# Side-chain changes in a nanobody against an FCD domain-containing protein

The target was an FCD domain-containing protein from Paraburkholderia.

Target sequence: MERLFLTRSRAIEKIMVRRRVVSDALDDRHATDTDALRAELAELERMLLDVRAGRANEFVIHESVAQHCFVMPD

Starting nanobody, numbered sequentially along the chain: QVQLQESGGGLVQPGGSLRLSCAASGFILSYYVMSWVRQAPGEGREWVSSITPSEGDKYYADSVKGRFTIARDNVKNTLYLLMDSLKSDDTAVYYCARGFFGDWGESWGQGTQVTVSS

The two are predicted to dock like this:
């Protein structure tokens, strides 16, 4: 597991980047069995809301390896 | 190609009602958090309401709670905003967007004008 320490703006950006990757896969015309992608997309939206509001200061992004992200003060 | 088309606005008297529609194409609307955002002349964009995928949890700005209802029709791939008890302060162009607060950065539609005037 990779650990990343990010400013709030960089954490938001990282979540948005992953969100785009997931949505591109979900919107693919060849996509099948979308349950996992939809669940991840919903979680990414919740992460974004909570990180922006300051309610959450850590989260995990699942790519080729799991990335445990910690939000630091700006 | 992701596209959103708003409609259903118009001129209405205070206390009146309207139903806005947002037809989505290029994606399955029920997979996403969907939001209504509005912009009055000379003002920034103001978040109005959101609906989550799956469970369909609904969220409203304090200024519209109890008066507005967000809904979706998965068969028609269409988002709705049911507006009751309209006030002059509700006058704005209304937009639909993906994400809480409409923050996906994709091109906005033309919106639909709501004008509340006596």
């Amino acid at each position: 597991m990779e650990r990343l320490f990010l400013t709030r703006s960089r954490a938001i950006e990282k979540i948005m980047v992953r969100r785009r990757v997931v949505s591109d896969a979900l919107d693919d015309r060849h996509a099948t069995d979308t349950d996992a992608l939809r669940a991840e997309l919903a979680e990414l939206e919740r992460m974004l809301l909570d990180v922006r509001a300051g309610r959450a200061n850590e989260f995990v992004i699942h790519e080729s390896v799991a990335q445990h992200c910690f939000v630091m003060p700006d | 190609q992701v596209q959103l088309q708003e409609s259903g606005g118009g001129l209405v008297q205070p206390g009146g009602s309207l139903r806005l529609s947002c037809a989505a194409s290029g994606f399955i609307l029920s997979y996403y958090v969907m939001s209504w955002v509005r912009q009055a002349p000379g003002e920034g964009r103001e978040w109005v309401s959101s609906i989550t995928p799956s469970e369909g949890d609904k969220y409203y700005a304090d200024s519209v709670k109890g008066r507005f209802t967000i809904a979706r029709d998965n068969v028609k791939n269409t988002l709705y905003l049911l507006m009751d008890s309209l006030k002059s302060d509700d006058t704005a162009v209304y937009y639909c967007a993906r994400g809480f607060f409409g923050d996906w950065g994709e091109s906005w539609g033309q919106g639909t004008q709501v004008t509340v005037s006596s």

Nothing here was measured: the structures were computed, and each change's effect was inferred from how a prediction model scored the interface.

## The aromatic side chains of CDR3 and CDR1

The first mutant, F100V in CDR3, was predicted to bind far worse than the starting design. The binder's Phe100 had rested against target Glu45 and Leu49, and with valine the model found no convincing way to dock. Valine may have been too short to cover that helical surface. The start remained the incumbent, the best design so far and the basis for the next mutant.

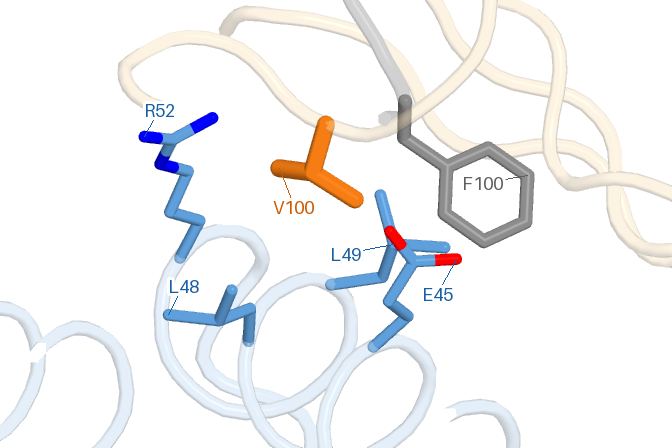
F100V beside target Glu45, Leu48, Leu49 and Arg52, with the old side chain in gray, the new one in orange and target residues in blue. Throughout, dashed lines are the polar contacts of just the one model drawn; the description keeps to bonds found in a majority of the models.

L29F+W104Y had much lower predicted affinity. Leu29 in CDR1 had no consistent partner, whereas Trp104 in CDR3 had lain against target Arg19, Arg20, Ser23 and Leu41 and hydrogen-bonded to Glu45. That made position 104 the likelier cause, but the two changes could not be separated.

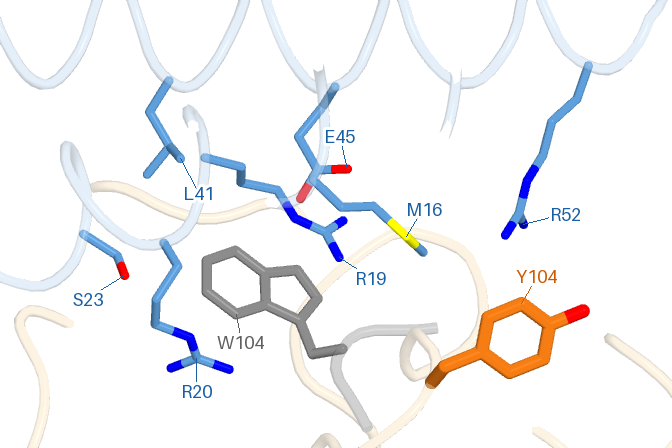
W104Y, overlaid on the incumbent's pose, among target Arg19, Arg20, Ser23, Leu41 and Glu45.

Y31I+F101Y was predicted to weaken binding greatly. The binder's Tyr31 had packed against target Leu26 and Arg38, and its Phe101 against target Leu49. Removing the first ring or adding a polar hydroxyl to the second could each have spoiled a close fit, though no reliable complex emerged to show which.

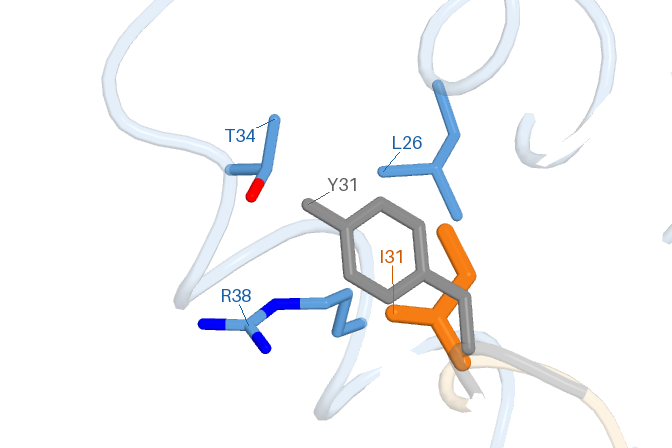
Y31I on the incumbent's pose, near target Leu26, Thr34 and Arg38.

Y31N+D103I was far inferior by the score. Besides losing the Tyr31 ring, the binder gave up Asp103, which had formed salt bridges with target Arg19 and Arg52. Isoleucine removed a possible repulsion from target Glu45, but offered the arginines no charge to pair with.

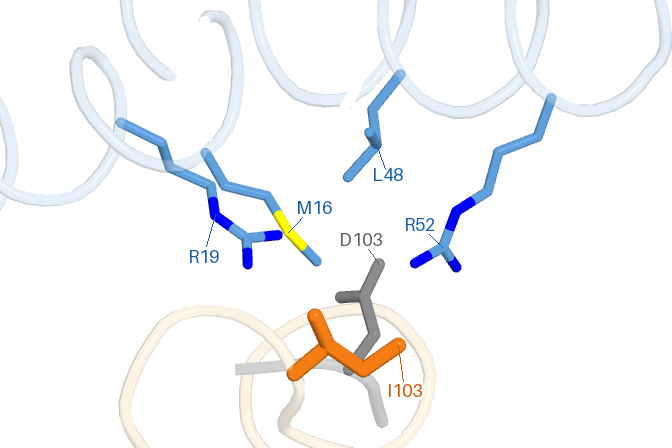
D103I on the incumbent's pose, with target Met16, Arg19, Leu48 and Arg52.

## Polar contacts along the target's helices

V33N+E55G was predicted to bind better and became the incumbent. In CDR1, Val33 had packed against target Glu45, which Asn33 only grazed, while position 55 in CDR2 had no lasting contact before or after. The binder's Phe100 also lost its packing with target Glu45, and its Trp104 lost a hydrogen bond to that glutamate and packing against target Arg20. These losses did not explain the gain, and neither change could be credited alone.

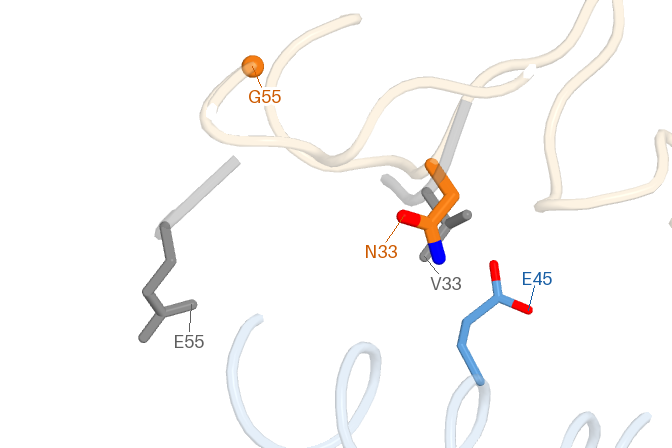
V33N+E55G, shown with target Glu45.

On this new background, D103S was predicted to be severely damaging. Serine could not replace the salt bridges from the binder's Asp103 to target Arg19 and Arg52, and the docking became uncertain. This lone change suggested that the arginines needed a negative charge here, and that a small polar group was not enough.

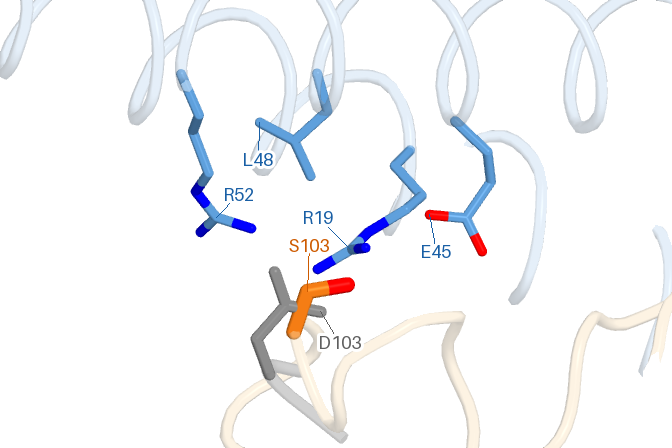
D103S on the incumbent's pose, near target Arg19, Glu45, Leu48 and Arg52.

Predicted affinity was far lower for Y32F+R98G+D103Q. Target Asp27 had accepted a hydrogen bond from the binder's Tyr32 and formed a salt bridge with its Arg98. The mutant removed both partner groups along with the charge of Asp103, which probably outweighed any relief of repulsion between binder Arg98 and target Arg20.

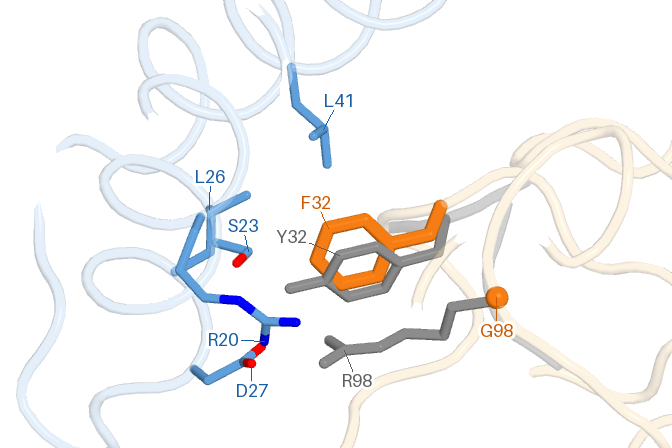
Y32F+R98G on the incumbent's pose, with target Arg20, Ser23, Leu26, Asp27 and Leu41.

## CDR1 facing target Arg38 and Glu45

S30D+Y31D was predicted to bind much worse. The binder's Ser30 had only brushed target Arg38, while its Tyr31 lay against both that arginine and target Leu26. Two acids near an arginine might look attractive, but charge apparently could not stand in for a broad aromatic surface.

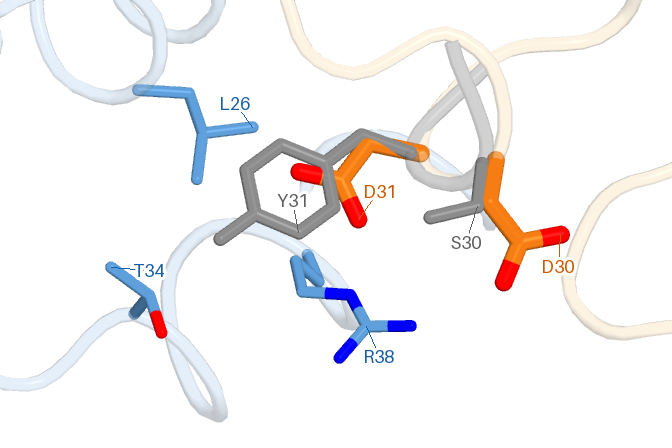
S30D+Y31D on the incumbent's pose, facing target Leu26, Thr34 and Arg38.

By the score, Y31A+G99S was greatly inferior. Alanine removed the binder ring that had covered target Leu26 and Arg38, and serine added a side chain where Gly99 of CDR3 had skimmed target Glu45. Lost packing, crowding or an altered loop shape could each have contributed.

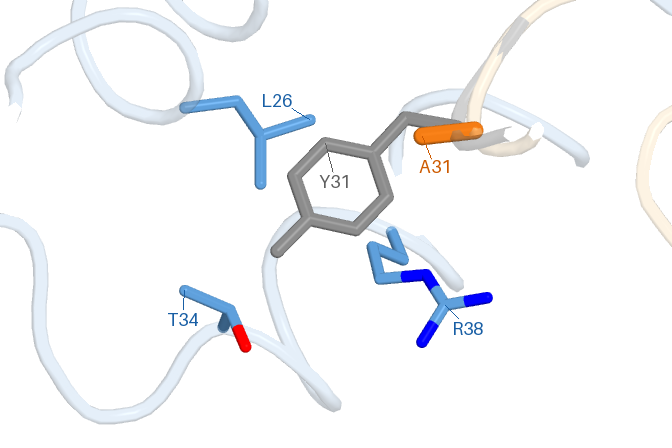
Y31A overlaid on the incumbent's pose, beside target Leu26, Thr34 and Arg38.

F27W+N33H+F101T was predicted to weaken binding sharply. The binder's Phe27 and Asn33 had made only glancing contact with target Asp27 and Glu45, respectively, and both grew larger. Its Phe101, which had leaned on target Leu49, became small and polar. Without a dependable structure, the damage could not be apportioned.

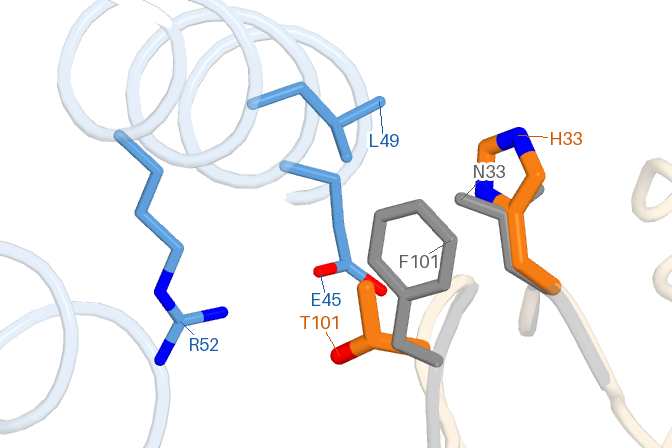
N33H+F101T on the incumbent's pose, with target Glu45, Leu49 and Arg52.

N33K alone gave much lower predicted affinity. With binder Asn33 at the edge of target Glu45, a lysine might have made a salt bridge, yet the model could no longer place the nanobody reliably. Perhaps the site had too little room for a long side chain.

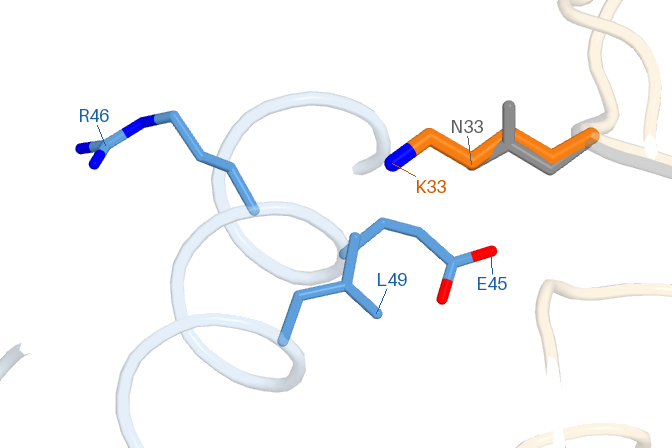
N33K on the incumbent's pose, near target Glu45, Arg46 and Leu49.

S30R was predicted to be highly damaging. The binder's Ser30 had scarcely met target Arg38, so there was little contact to lose. More likely, the new arginine brought bulk and positive charge too near the target's own.

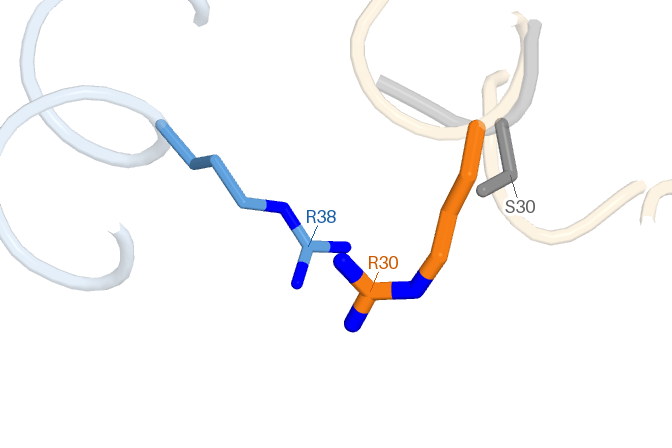
S30R on the incumbent's pose, next to target Arg38.

## CDR3 facing target Arg19 and Arg20

W104D was predicted to strengthen binding and was carried forward with Asn33 and Gly55. The binder's Trp104 had spread across target Arg19, Ser23, Leu41 and Glu45, with a backbone hydrogen bond to Arg20. The much smaller Asp104 packed against target Arg19 and hydrogen-bonded to Ser23.

Elsewhere, target Glu45 gained packing and a hydrogen bond from binder Asn33, plus a backbone hydrogen bond from Phe100, and binder Arg98 no longer sat close to target Arg20. An acid plausibly suited this arginine-rich patch, although it formed no salt bridge, and shedding bulk may have let the neighbouring residues settle.

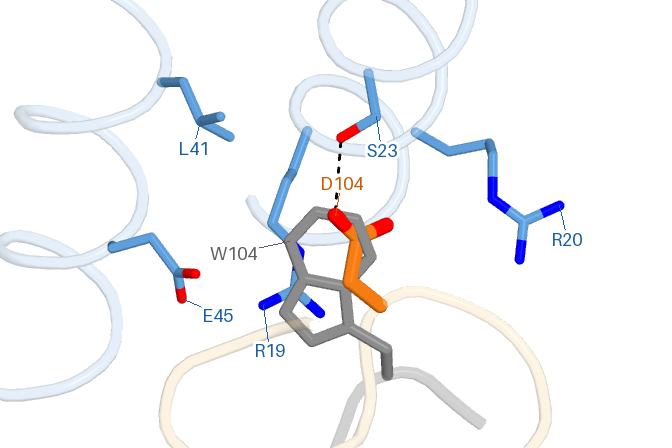
W104D among target Arg19, Arg20, Ser23, Leu41 and Glu45.

## The surface shared by CDR1 and CDR3

N33R was far inferior to the new incumbent by the score. Binder Asn33 had by now been packed against and hydrogen-bonded to target Glu45, and arginine yielded no trustworthy complex. As with lysine, fit seemed to matter more than complementary charge.

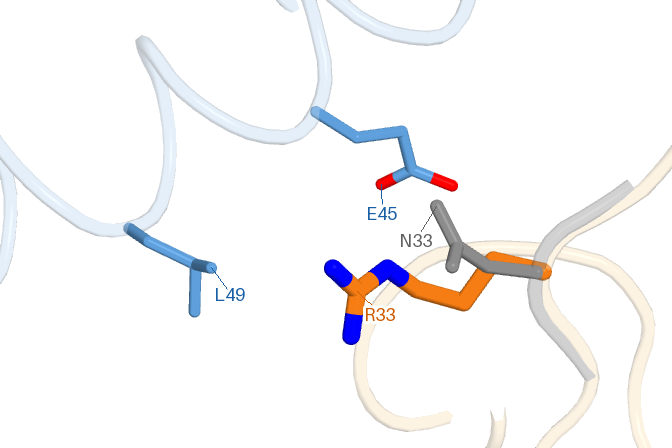
N33R on the incumbent's pose, beside target Glu45 and Leu49.

Y32F+F101G was predicted to bind far worse. The binder's Tyr32 had packed against target Ser23 and Leu41 while hydrogen-bonding to Asp27 and the Ser23 backbone. Phenylalanine kept the ring but lacked the hydroxyl for such bonds. Glycine, meanwhile, erased the Phe101 side chain that had met target Leu49 and Arg52, so either loss might have been responsible.

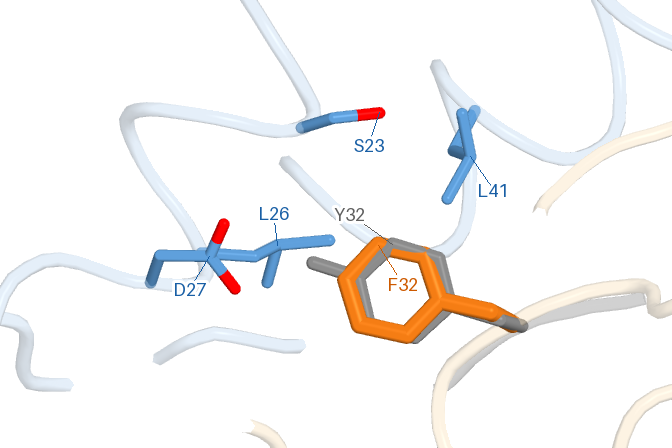
Y32F with target Ser23, Leu26, Asp27 and Leu41.

With Y31G+R98E+F101Y, predicted affinity was much lower. The binder lost its ring against target Leu26 and Arg38, and gained a hydroxyl on the ring facing target Leu49 and Arg52. Reversing the charge of its Arg98 also replaced the salt bridge to target Asp27 with a probable repulsion.

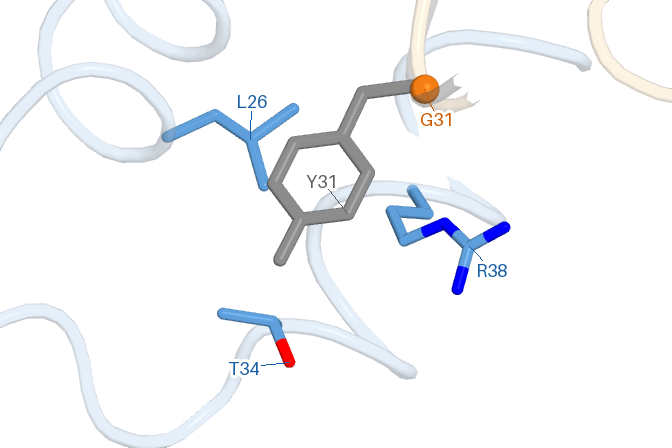
Y31G on the incumbent's pose, near target Leu26, Thr34 and Arg38.

N33A+F100I+D104P was predicted to be advantageous and took over as the incumbent. Binder Ala33 gave up asparagine's hydrogen bond and only grazed target Glu45. Ile100 kept phenylalanine's contact with target Leu49 and backbone hydrogen bond to Glu45, adding packing against Glu45 and a backbone bond to Arg19. Pro104 traded aspartate's contacts with target Arg19 and Ser23 for packing against Met16.

The binder's Tyr32, Tyr59 and Phe101 also picked up target Leu26, Leu49 and Leu48, respectively. Its Asp103 lost its bonds to target Arg19 and Arg52 and paired with Arg20. Broader hydrophobic contact may have driven the gain, but no single change could be credited.

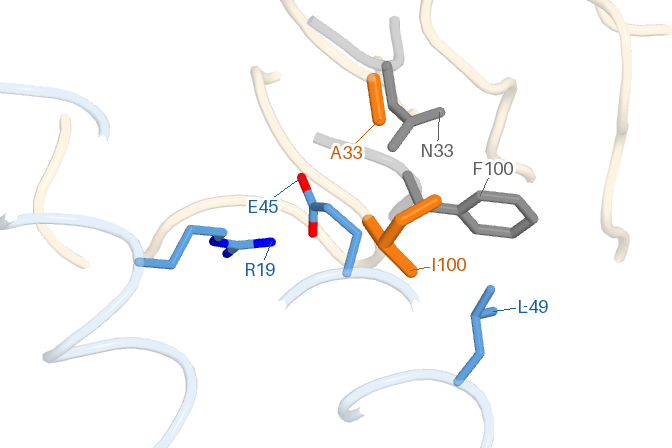
N33A+F100I beside target Arg19, Glu45 and Leu49.

Y31F+Y59F+F101Y was predicted to weaken binding greatly. Hydroxyls were removed from binder Tyr31, against target Leu26 and Arg38, and from Tyr59 in CDR2, against target Leu49. One was added to binder Phe101, which had nestled among target Leu48, Leu49 and Arg52. A polar group may have been unwelcome beside those leucines, though F101Y was never tested alone.

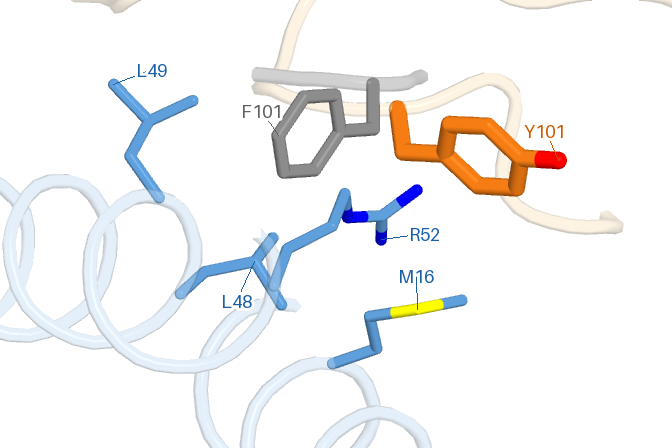
F101Y among target Met16, Leu48, Leu49 and Arg52.

## The interface as a whole

The best design overall came from the N33A+F100I+D104P mutant. It differed from the start by V33A+E55G+F100I+W104P, was predicted to bind far better than the start, and had a confidently modelled interface.

Final sequence: QVQLQESGGGLVQPGGSLRLSCAASGFILSYYAMSWVRQAPGEGREWVSSITPSGGDKYYADSVKGRFTIARDNVKNTLYLLMDSLKSDDTAVYYCARGIFGDPGESWGQGTQVTVSS

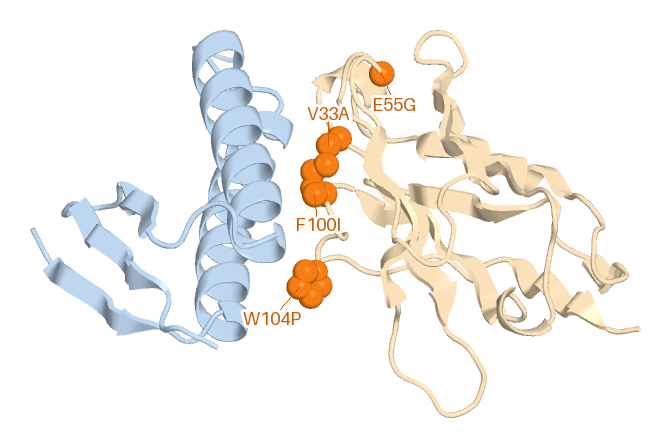
The final complex, with the target in pale blue, the binder in pale orange and the side chains that differ from the start as orange spheres.

In CDR1, the predictions favored two tyrosines: Tyr31 against target Leu26 and Arg38, and Tyr32 against target Ser23, Leu26 and Leu41, with a hydrogen bond to Asp27. The binder's Arg98 held that same aspartate through a salt bridge. Every mutant that replaced one of these three fared much worse, although always alongside other changes.

In CDR3, they favored hydrophobic Ile100 and Phe101 over the target's Glu45, Leu48 and Leu49, supported by Tyr59 from CDR2. Binder position 103 called for an acid to pair with the target's arginines. At position 104, aspartate did better than tryptophan, and proline served in the best combination. Backbone hydrogen bonds from binder Ile100, Gly102 and Gly105 fastened the loop to target Arg19, Arg20 and Glu45.

The clearest things to avoid in the binder, each predicted to be damaging alone, were arginine at 30, lysine or arginine at 33, valine at 100 and serine at 103. Tyrosine at 101 was suspect on weaker evidence. At position 33 the predictions favored a small, neutral side chain such as alanine or asparagine, even with a target glutamate close by.